# Fitting a minibinder to the anaerobic ribonucleoside-triphosphate reductase-activating protein

This site on the bacterial activating protein mixes hydrophobic patches, charged side chains and exposed backbone. A binder must cover the greasy surfaces while supplying partners for the polar groups it buries. Every structure and binding change here is computed, and none is measured.

Target sequence: MNGKKESVSIAGVKKHTTVNGPGVRYTVFMQGCEHGCKGCHNPETHDPDGGKTIPVKELIDDILATKYIDGVTLSGGDPLLQADQCRDIAEALKSKGLNIWLYSGFTFDEVIEGKAGEAAREVLNFIDVMVDGRFVESLLSEGHIWRGSSNQRLIDVKKSLDAGKIISFDDEFVL

Starting binder: MIILKILKKIYKKAARYVGKKFQKNPFKYTDFDDDDDDYEEEEKILIYIALILKAIIIYLENN

This is the structural model for those sequences.
């Protein structure tokens, strides 16, 4: 029995963006979110039926055809609501040497503990940095790039998995 | 190459500058099949400059 999903629902993409991670990146805004964060920047991505469904291969091909990107950011609503697709996308892109960032309302701890499902845990094997945590309007972050609220963390996923504890991403050492 | 290291530093700083300046809109996107973008003029220009730097860096790495 195969467990792969051949299509992914997305709200859209943003090629050559500087606001969703380091350098210049391709950002995918995946459709669907169940967190209900007050003051969310992307409320139109919350409806799981509101996006466009495209073949996963077509998305991967478009990303790989995009020149002059440092990496890919999976964002939108919550990509982990489509964890099978995220895993397959991240695995394919990682195999091509691309740096992968993931934004999710689930915390790293919740994903490790299986609270977002087994496929979501598998996604972490292919993610370089996770920006975790639900957007909290009262904690709106100013002066911290790549985070919407101060409760969100930039997590070096591989180092954290290897160490068995959360290790923060430090961009002084990414280069 | 010292020149390549300098260019990479400039590129990193340029991309971060643009990101910090425009981070208020981190969730803007376009349809997957749509070639239009909705970047503001200044953001678009600054991104284009960063891409030129990236292209130069890639050329130097390969030659």
């Amino acid at each position: 029995m195969n467990g792969k999903k051949e299509s992914v629902s997305i709200a859209g993409v943003k090629k050559h963006t500087t606001v969703n991670g380091p350098g210049v990146r391709y950002t995918v805004f995946m459709q669907g979110c169940e967190h209900g964060c007050k003051g969310c920047h992307n409320p139109e991505t919350h409806d799981p039926d509101g996006g466009k469904t495209i073949p996963v291969k077509e998305l991967i091909d478009d990303i790989l055809a995009t020149k002059y990107i440092d990496g890919v950011t999976l964002s939108g609503g919550d990509p982990l609501l489509q964890a099978d697709q995220c895993r397959d996308i991240a695995e394919a892109l990682k195999s091509k040497g691309l740096n992968i960032w993931l934004y999710s309302g689930f915390t790293f701890d919740e994903v490790i503990e299986g609270k977002a499902g087994e496929a979501a845990r598998e996604v972490l094997n292919f993610i370089d940095v996770m920006v975790d945590g639900r957007f909290v309007e009262s904690l709106l972050s100013e002066g911290h790039i790549w985070r919407g609220s101060s409760n969100q963390r930039l997590i070096d996923v591989k180092k954290s998995l290897d160490a068995g504890k959360i290790i923060s991403f430090d961009d002084e050492f990414v280069l | 190459m010292i020149i390549l290291k300098i260019l990479k530093k400039i590129y990193k700083k340029a991309a971060r500058y643009v990101g910090k300046k425009f981070q208020k809109n981190p969730f803007k996107y376009t349809d997957f099949d749509d070639d239009d973008d909705d970047y503001e003029e200044e953001e678009k220009i600054l991104i284009y400059i960063a891409l030129i730097l990236k292209a130069i860096i890639i050329y130097l790495e390969n030659n």

The 63-residue binder has two helices joined by a long loop. Each mutant is made from, and compared with, the best design so far, called the incumbent. Substitutions always refer to the binder, and because they come in groups, explanations are inferences.

## V18T, G19A, D37E

Problem: Does this mutant weaken or strengthen association with the target?

Solution: It is predicted to strengthen it and becomes the incumbent. Binder T18 packs against target T18, as valine did. A19 keeps its backbone hydrogen bond to that residue and adds packing, while alanine also suits a helix better than glycine. The longer E37 just reaches target K14 and K15.

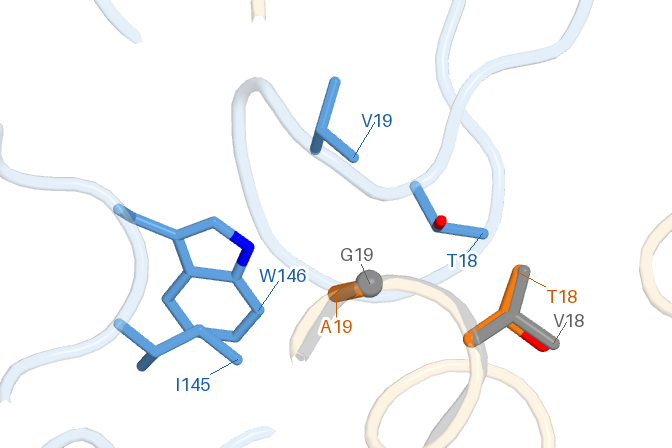
G19A and V18T near target T18, V19, I145 and W146, with old side chains gray, new ones orange and target residues blue. These views use one predicted model apiece and draw its polar contacts as dashes; a bond that most other predictions lack is treated as absent in the text.

## A19K, P26R

Problem: Are these substitutions likely to reinforce the interaction?

Solution: No, they likely undermine it. K19 reaches target I145 and W146 but loses the backbone bond to target T18, and binder R16 and K20 leave target I145. R26 merely repeats proline's contacts. Position 19 may have little room for a long side chain.

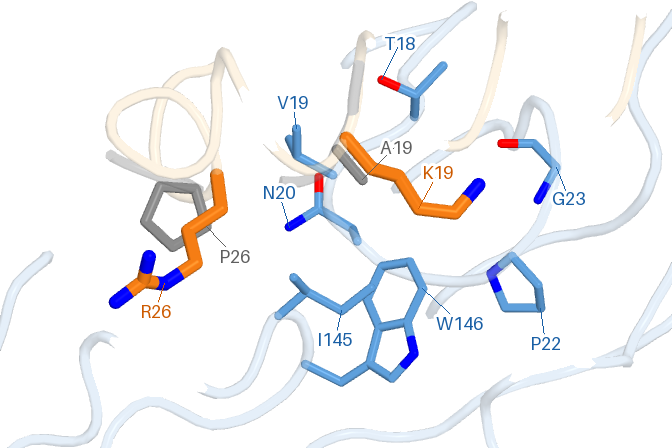
A19K and P26R near target T18, V19, N20, I145 and W146.

## Y11E, A19E, K54Q

Problem: Would this mutant be a step backward?

Solution: Yes, predicted binding worsens greatly, and the pose shifts. Target D70 loses both its hydrogen bond from Y11 and its salt bridge with K54, while E19 gives up the bond to target T18. Stripping an aspartate of its partners while adding acids is plausibly costly.

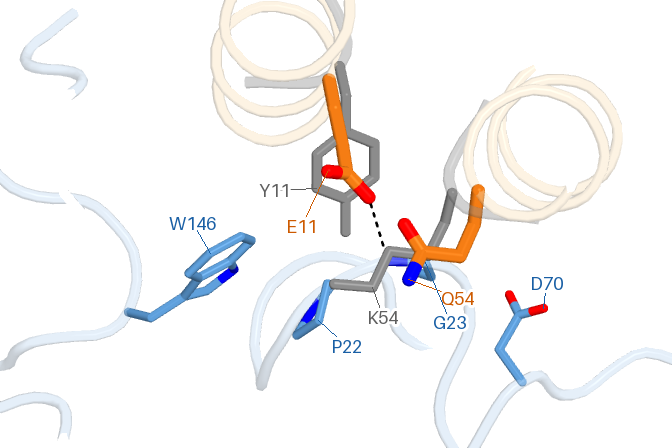
Y11E and K54Q near target P22, G23 and D70, with the old binder laid onto the new pose.

## Y29F, F32Y, E37D

Problem: What consequence do these substitutions have for binding?

Solution: Predicted binding becomes weaker. Without its hydroxyl, binder F29 cannot bond to target E44, and it also leaves target A11, G12 and V13. Y32 falls away from the patch around target I10 and I54, and D37 makes no steady contact, suggesting a loosened loop.

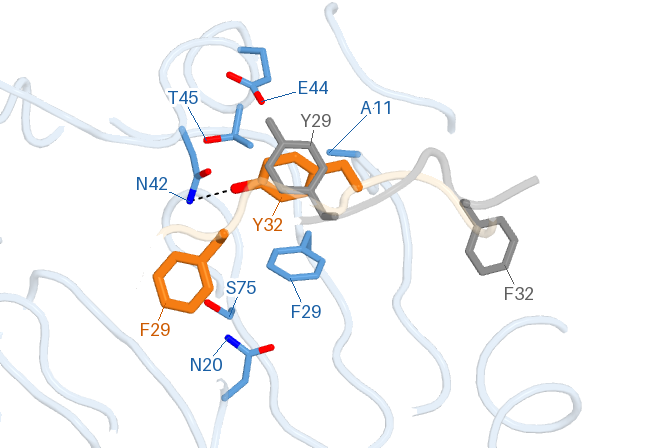
F32Y and Y29F near target A11, F29, N42 and E44, with the old binder laid onto the new pose.

## A15Q, K54I

Problem: Does this pair impair binding?

Solution: Yes, predicted binding is severely impaired, and no reliable pose emerges. In the incumbent, A15 lies against target G23, where glutamine may not fit, and K54 forms a salt bridge with target D70 that isoleucine cannot make. Either could be responsible.

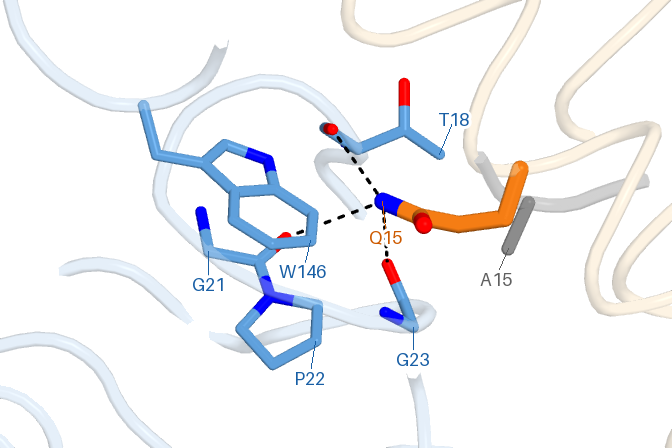
A15Q near target T18, G21, P22 and G23.

## P26Q, F32Y

Problem: Does this mutant weaken or strengthen the association?

Solution: It strengthens the modelled association and becomes the incumbent. Q26 keeps proline's contacts and adds hydrogen bonds to target Y103 and the backbones of target V19 and W146. Y32 packs on target I10, V13, I54 and D62 and bonds to target E58. The same tyrosine lost its footing alongside Y29F and E37D, so its fit seems to depend on the surrounding loop.

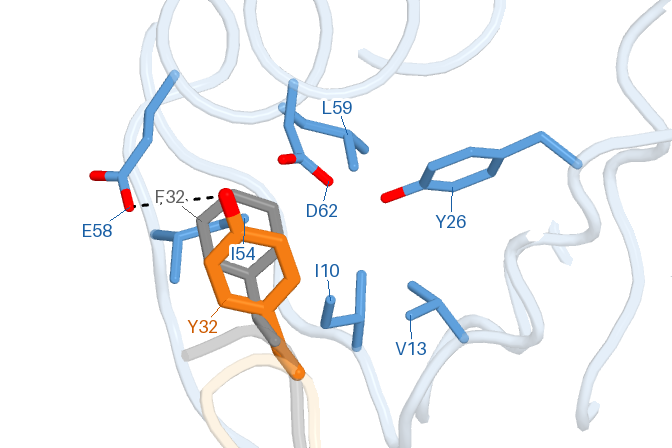
F32Y near target I10, V13, I54, E58 and D62.

## Y32K, Y39L

Problem: Is the interaction likely to be reinforced by this pair?

Solution: No, it is likely undermined. Despite the acidic target residues around the old ring, K32 finds no steady contact, suggesting that charge cannot replace aromatic packing here. L39 still touches target K14 but loses tyrosine's bond to the backbone of target H16.

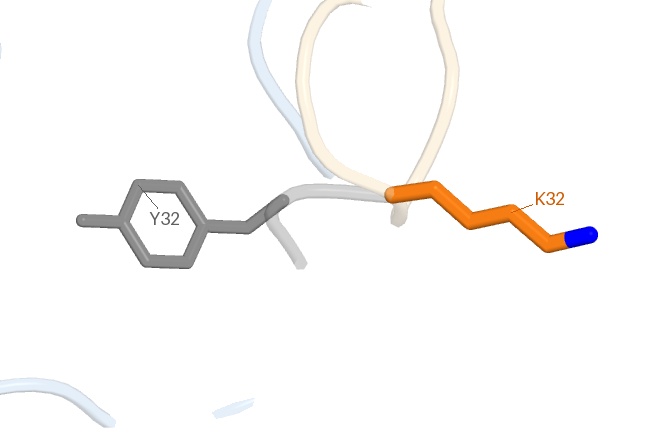
Y32K, with the old binder laid onto the new pose.

## R16Y, I58E

Problem: Would these substitutions set the binder back?

Solution: No, the prediction is more like standing still, and the incumbent stays. Y16 gives up arginine's salt bridge with target D171 and packs on target I145, W146 and V174. Binder E58 touches target Y68, as isoleucine did. Both changes may be neutral, or they may cancel.

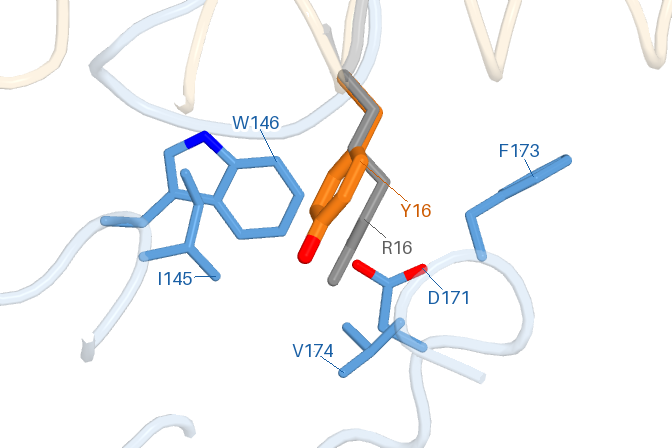
R16Y near target I145, W146, D171, F173 and V174.

## R16Y, T30S

Problem: What does this pair do to binding?

Solution: Predicted binding becomes stronger, making this mutant the incumbent. Y16 again forgoes the salt bridge, now packing on target I145 and F173, a hydrophobic surface suited to a ring. S30 preserves the backbone pairing with target V13. The contacts do not clearly explain the gain.

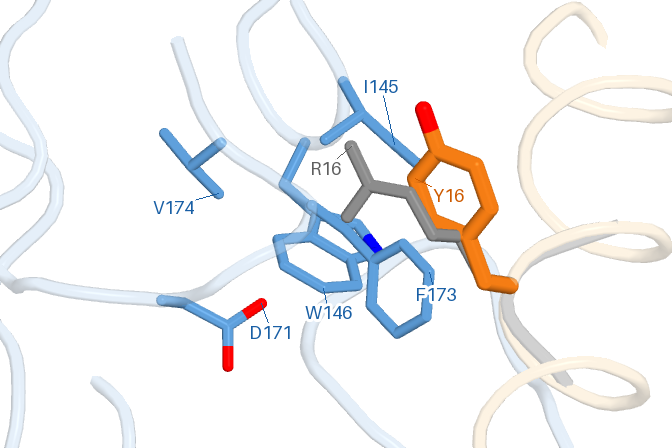
R16Y near target I145, D171 and F173.

## Q26E, E37Y

Problem: Do these substitutions impair binding?

Solution: Yes, the model predicts impaired binding. E26 keeps only the backbone bond to target N20, losing target V19, Y103 and W146. Unlike glutamine, a charged glutamate cannot donate side-chain hydrogen bonds. Y37 retains target K14 but loses both packing and bonding to target K15.

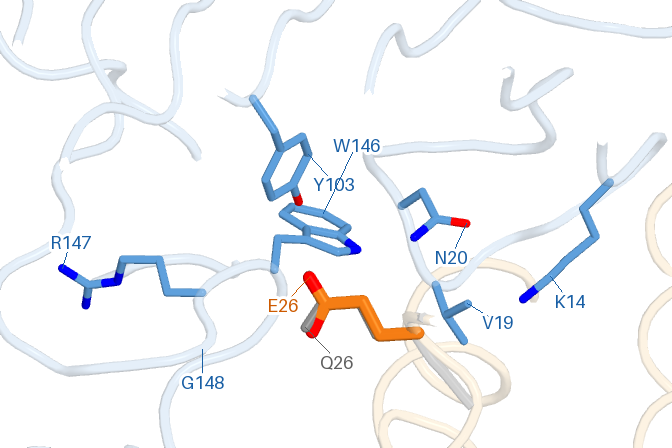
Q26E near target V19, N20, Y103 and W146.

## Y16Q, Q26K, Y29F

Problem: Does this mutant tighten or loosen the association?

Solution: It is expected to loosen it. Q16 leaves target I145 and only grazes target F173. K26 trades the bonds to target Y103 and W146 for one to the backbone of target I145. Binder F29 stays well packed but lacks the bond to target E44.

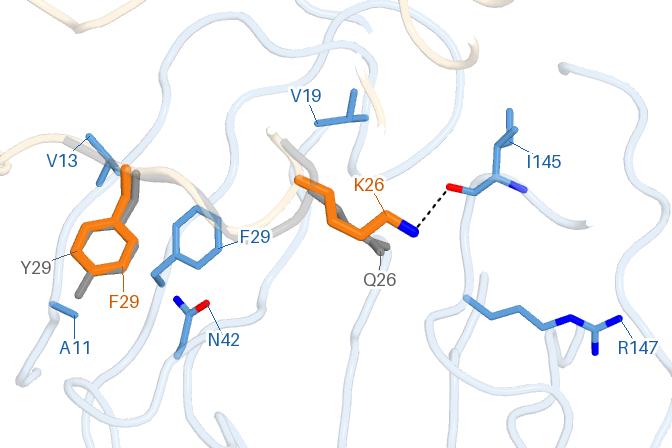
Y29F and Q26K near target A11, V13, V19, F29 and I145.

## Y11W, F27W, E37S

Problem: Are these substitutions likely to reinforce the interaction?

Solution: No, they likely undermine it badly. W11 loses tyrosine's hydrogen bonds to target D70 and the backbone of target V24, and S37 has no steady contact. W27 gains a bond to target H41 and packing on target Y103, but any benefit appears outweighed.

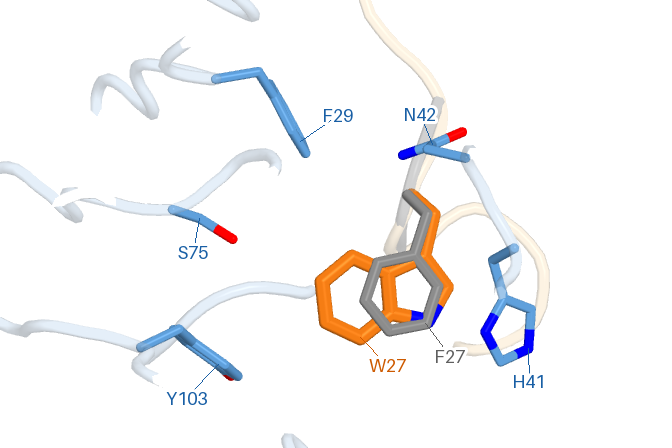
F27W near target F29, H41, N42 and Y103.

## Q26K, Y29F, E37D

Problem: Would this mutant be a step backward?

Solution: Yes, computed binding worsens. K26 bonds to the backbone of target R147 instead of to target Y103 and W146, and binder F29 again cannot bond to target E44. D37 loses target K14 and K15. Its charge is unchanged, so reach probably matters at this position.

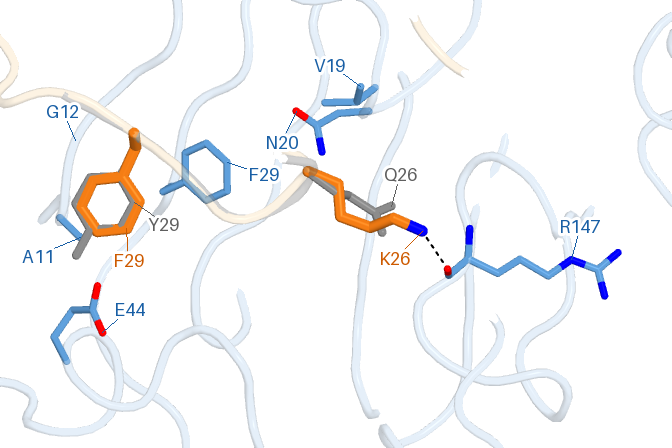
Y29F and Q26K near target A11, V19, N20, E44 and R147.

## I47S, A55I

Problem: What consequence does this pair have for binding?

Solution: Predicted binding becomes much weaker. S47 leaves target H16 and bonds to target T18, while binder A19 loses its hold on that threonine. I55 still touches target Y68, though its bulk may push the second helix out of place.

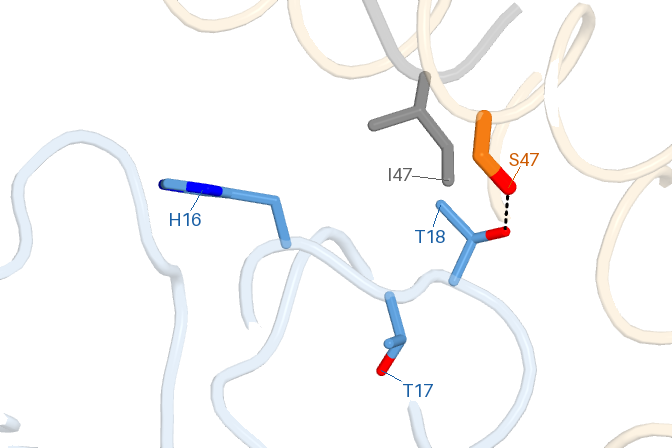
I47S near target H16, T17 and T18.

## D31Q, L51Y

Problem: Does this mutant impair binding?

Solution: Yes, severely, according to the prediction. Y51 keeps target H16 and Y68 but loses target V24, perhaps because the ring fits poorly where leucine sat. Q31, like aspartate, scarcely meets the target. These modest contact changes do not explain so large a drop.

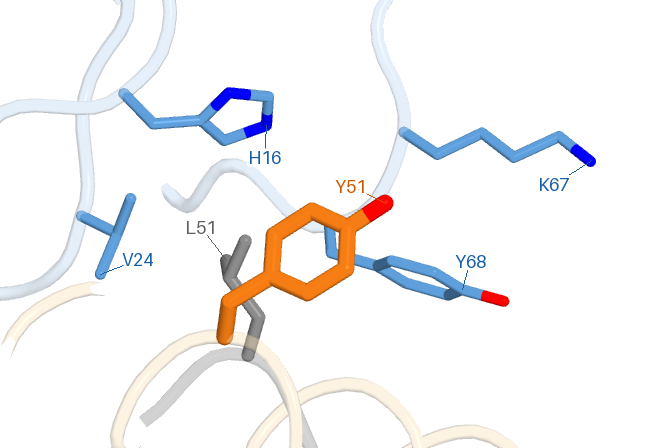
L51Y near target H16, V24, K67 and Y68.

## K12Q, F27Y, L51V

Problem: Does this mutant weaken or strengthen the association?

Solution: It is predicted to do neither, so the incumbent stays. Q12 remains peripheral, and Y27 reproduces phenylalanine's contacts with target H41 and N42. V51 keeps only target Y68. Since it too loses target V24, the earlier drop with Y51 may owe more to bulk than to that lost contact.

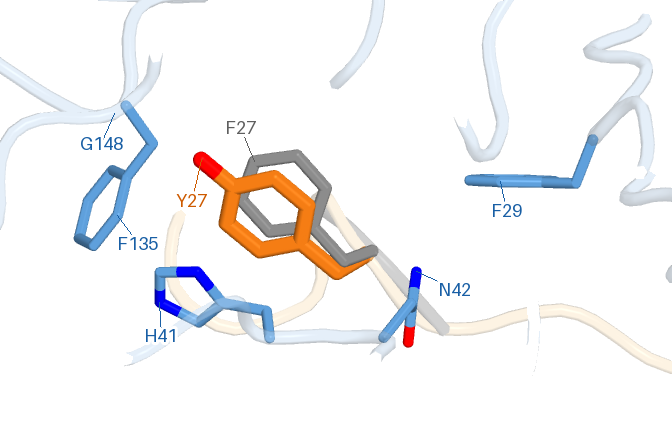
F27Y near target F29, H41 and N42.

## What this target wants from a binder

The best design carries R16Y, V18T, G19A, P26Q, T30S, F32Y and D37E. Its predicted binding is far better than the starting binder's, and its interface is modelled with confidence.

Final binder: MIILKILKKIYKKAAYYTAKKFQKNQFKYSDYDDDDEDYEEEEKILIYIALILKAIIIYLENN

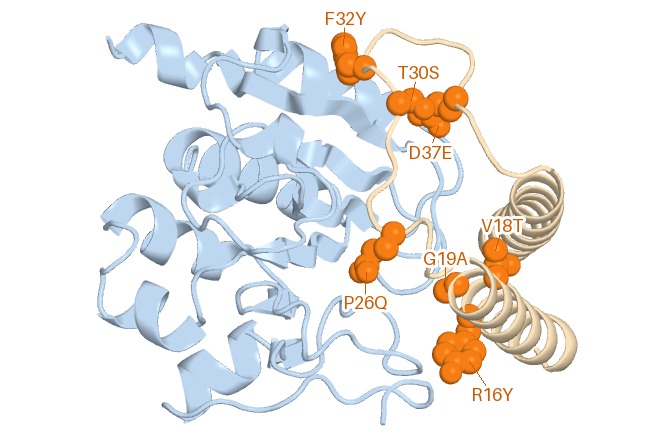
The final complex, with the target pale blue, the binder pale orange and side chains that differ from the start as orange spheres.

On the helices, the predictions favor Y11 and K54 as partners for target D70, small residues at binder positions 15 and 19 against target G23 and T18, and a ring at 16 over target I145 and F173. They also favor I47 against target H16, with a modest aliphatic residue at 51 and alanine at 55 against target Y68.

In the loop, they favor glutamine at 26 for its hydrogen bonds, phenylalanine or tyrosine at 27, and tyrosines at 29 and 32 that pack while bonding to target E44 and E58. Binder S30 pairs with the backbone of target V13, E37 reaches target K14 and K15, and Y39 bonds to the backbone of target H16.

The predictions disfavor mutants that remove the partners of target D70, add bulk at binder positions 15, 19, 51 or 55, put a charge at 26 or 32, drop the hydroxyl at 29 or shorten 37. No substitution is tested alone, so these preferences are firmest where several mutants agree.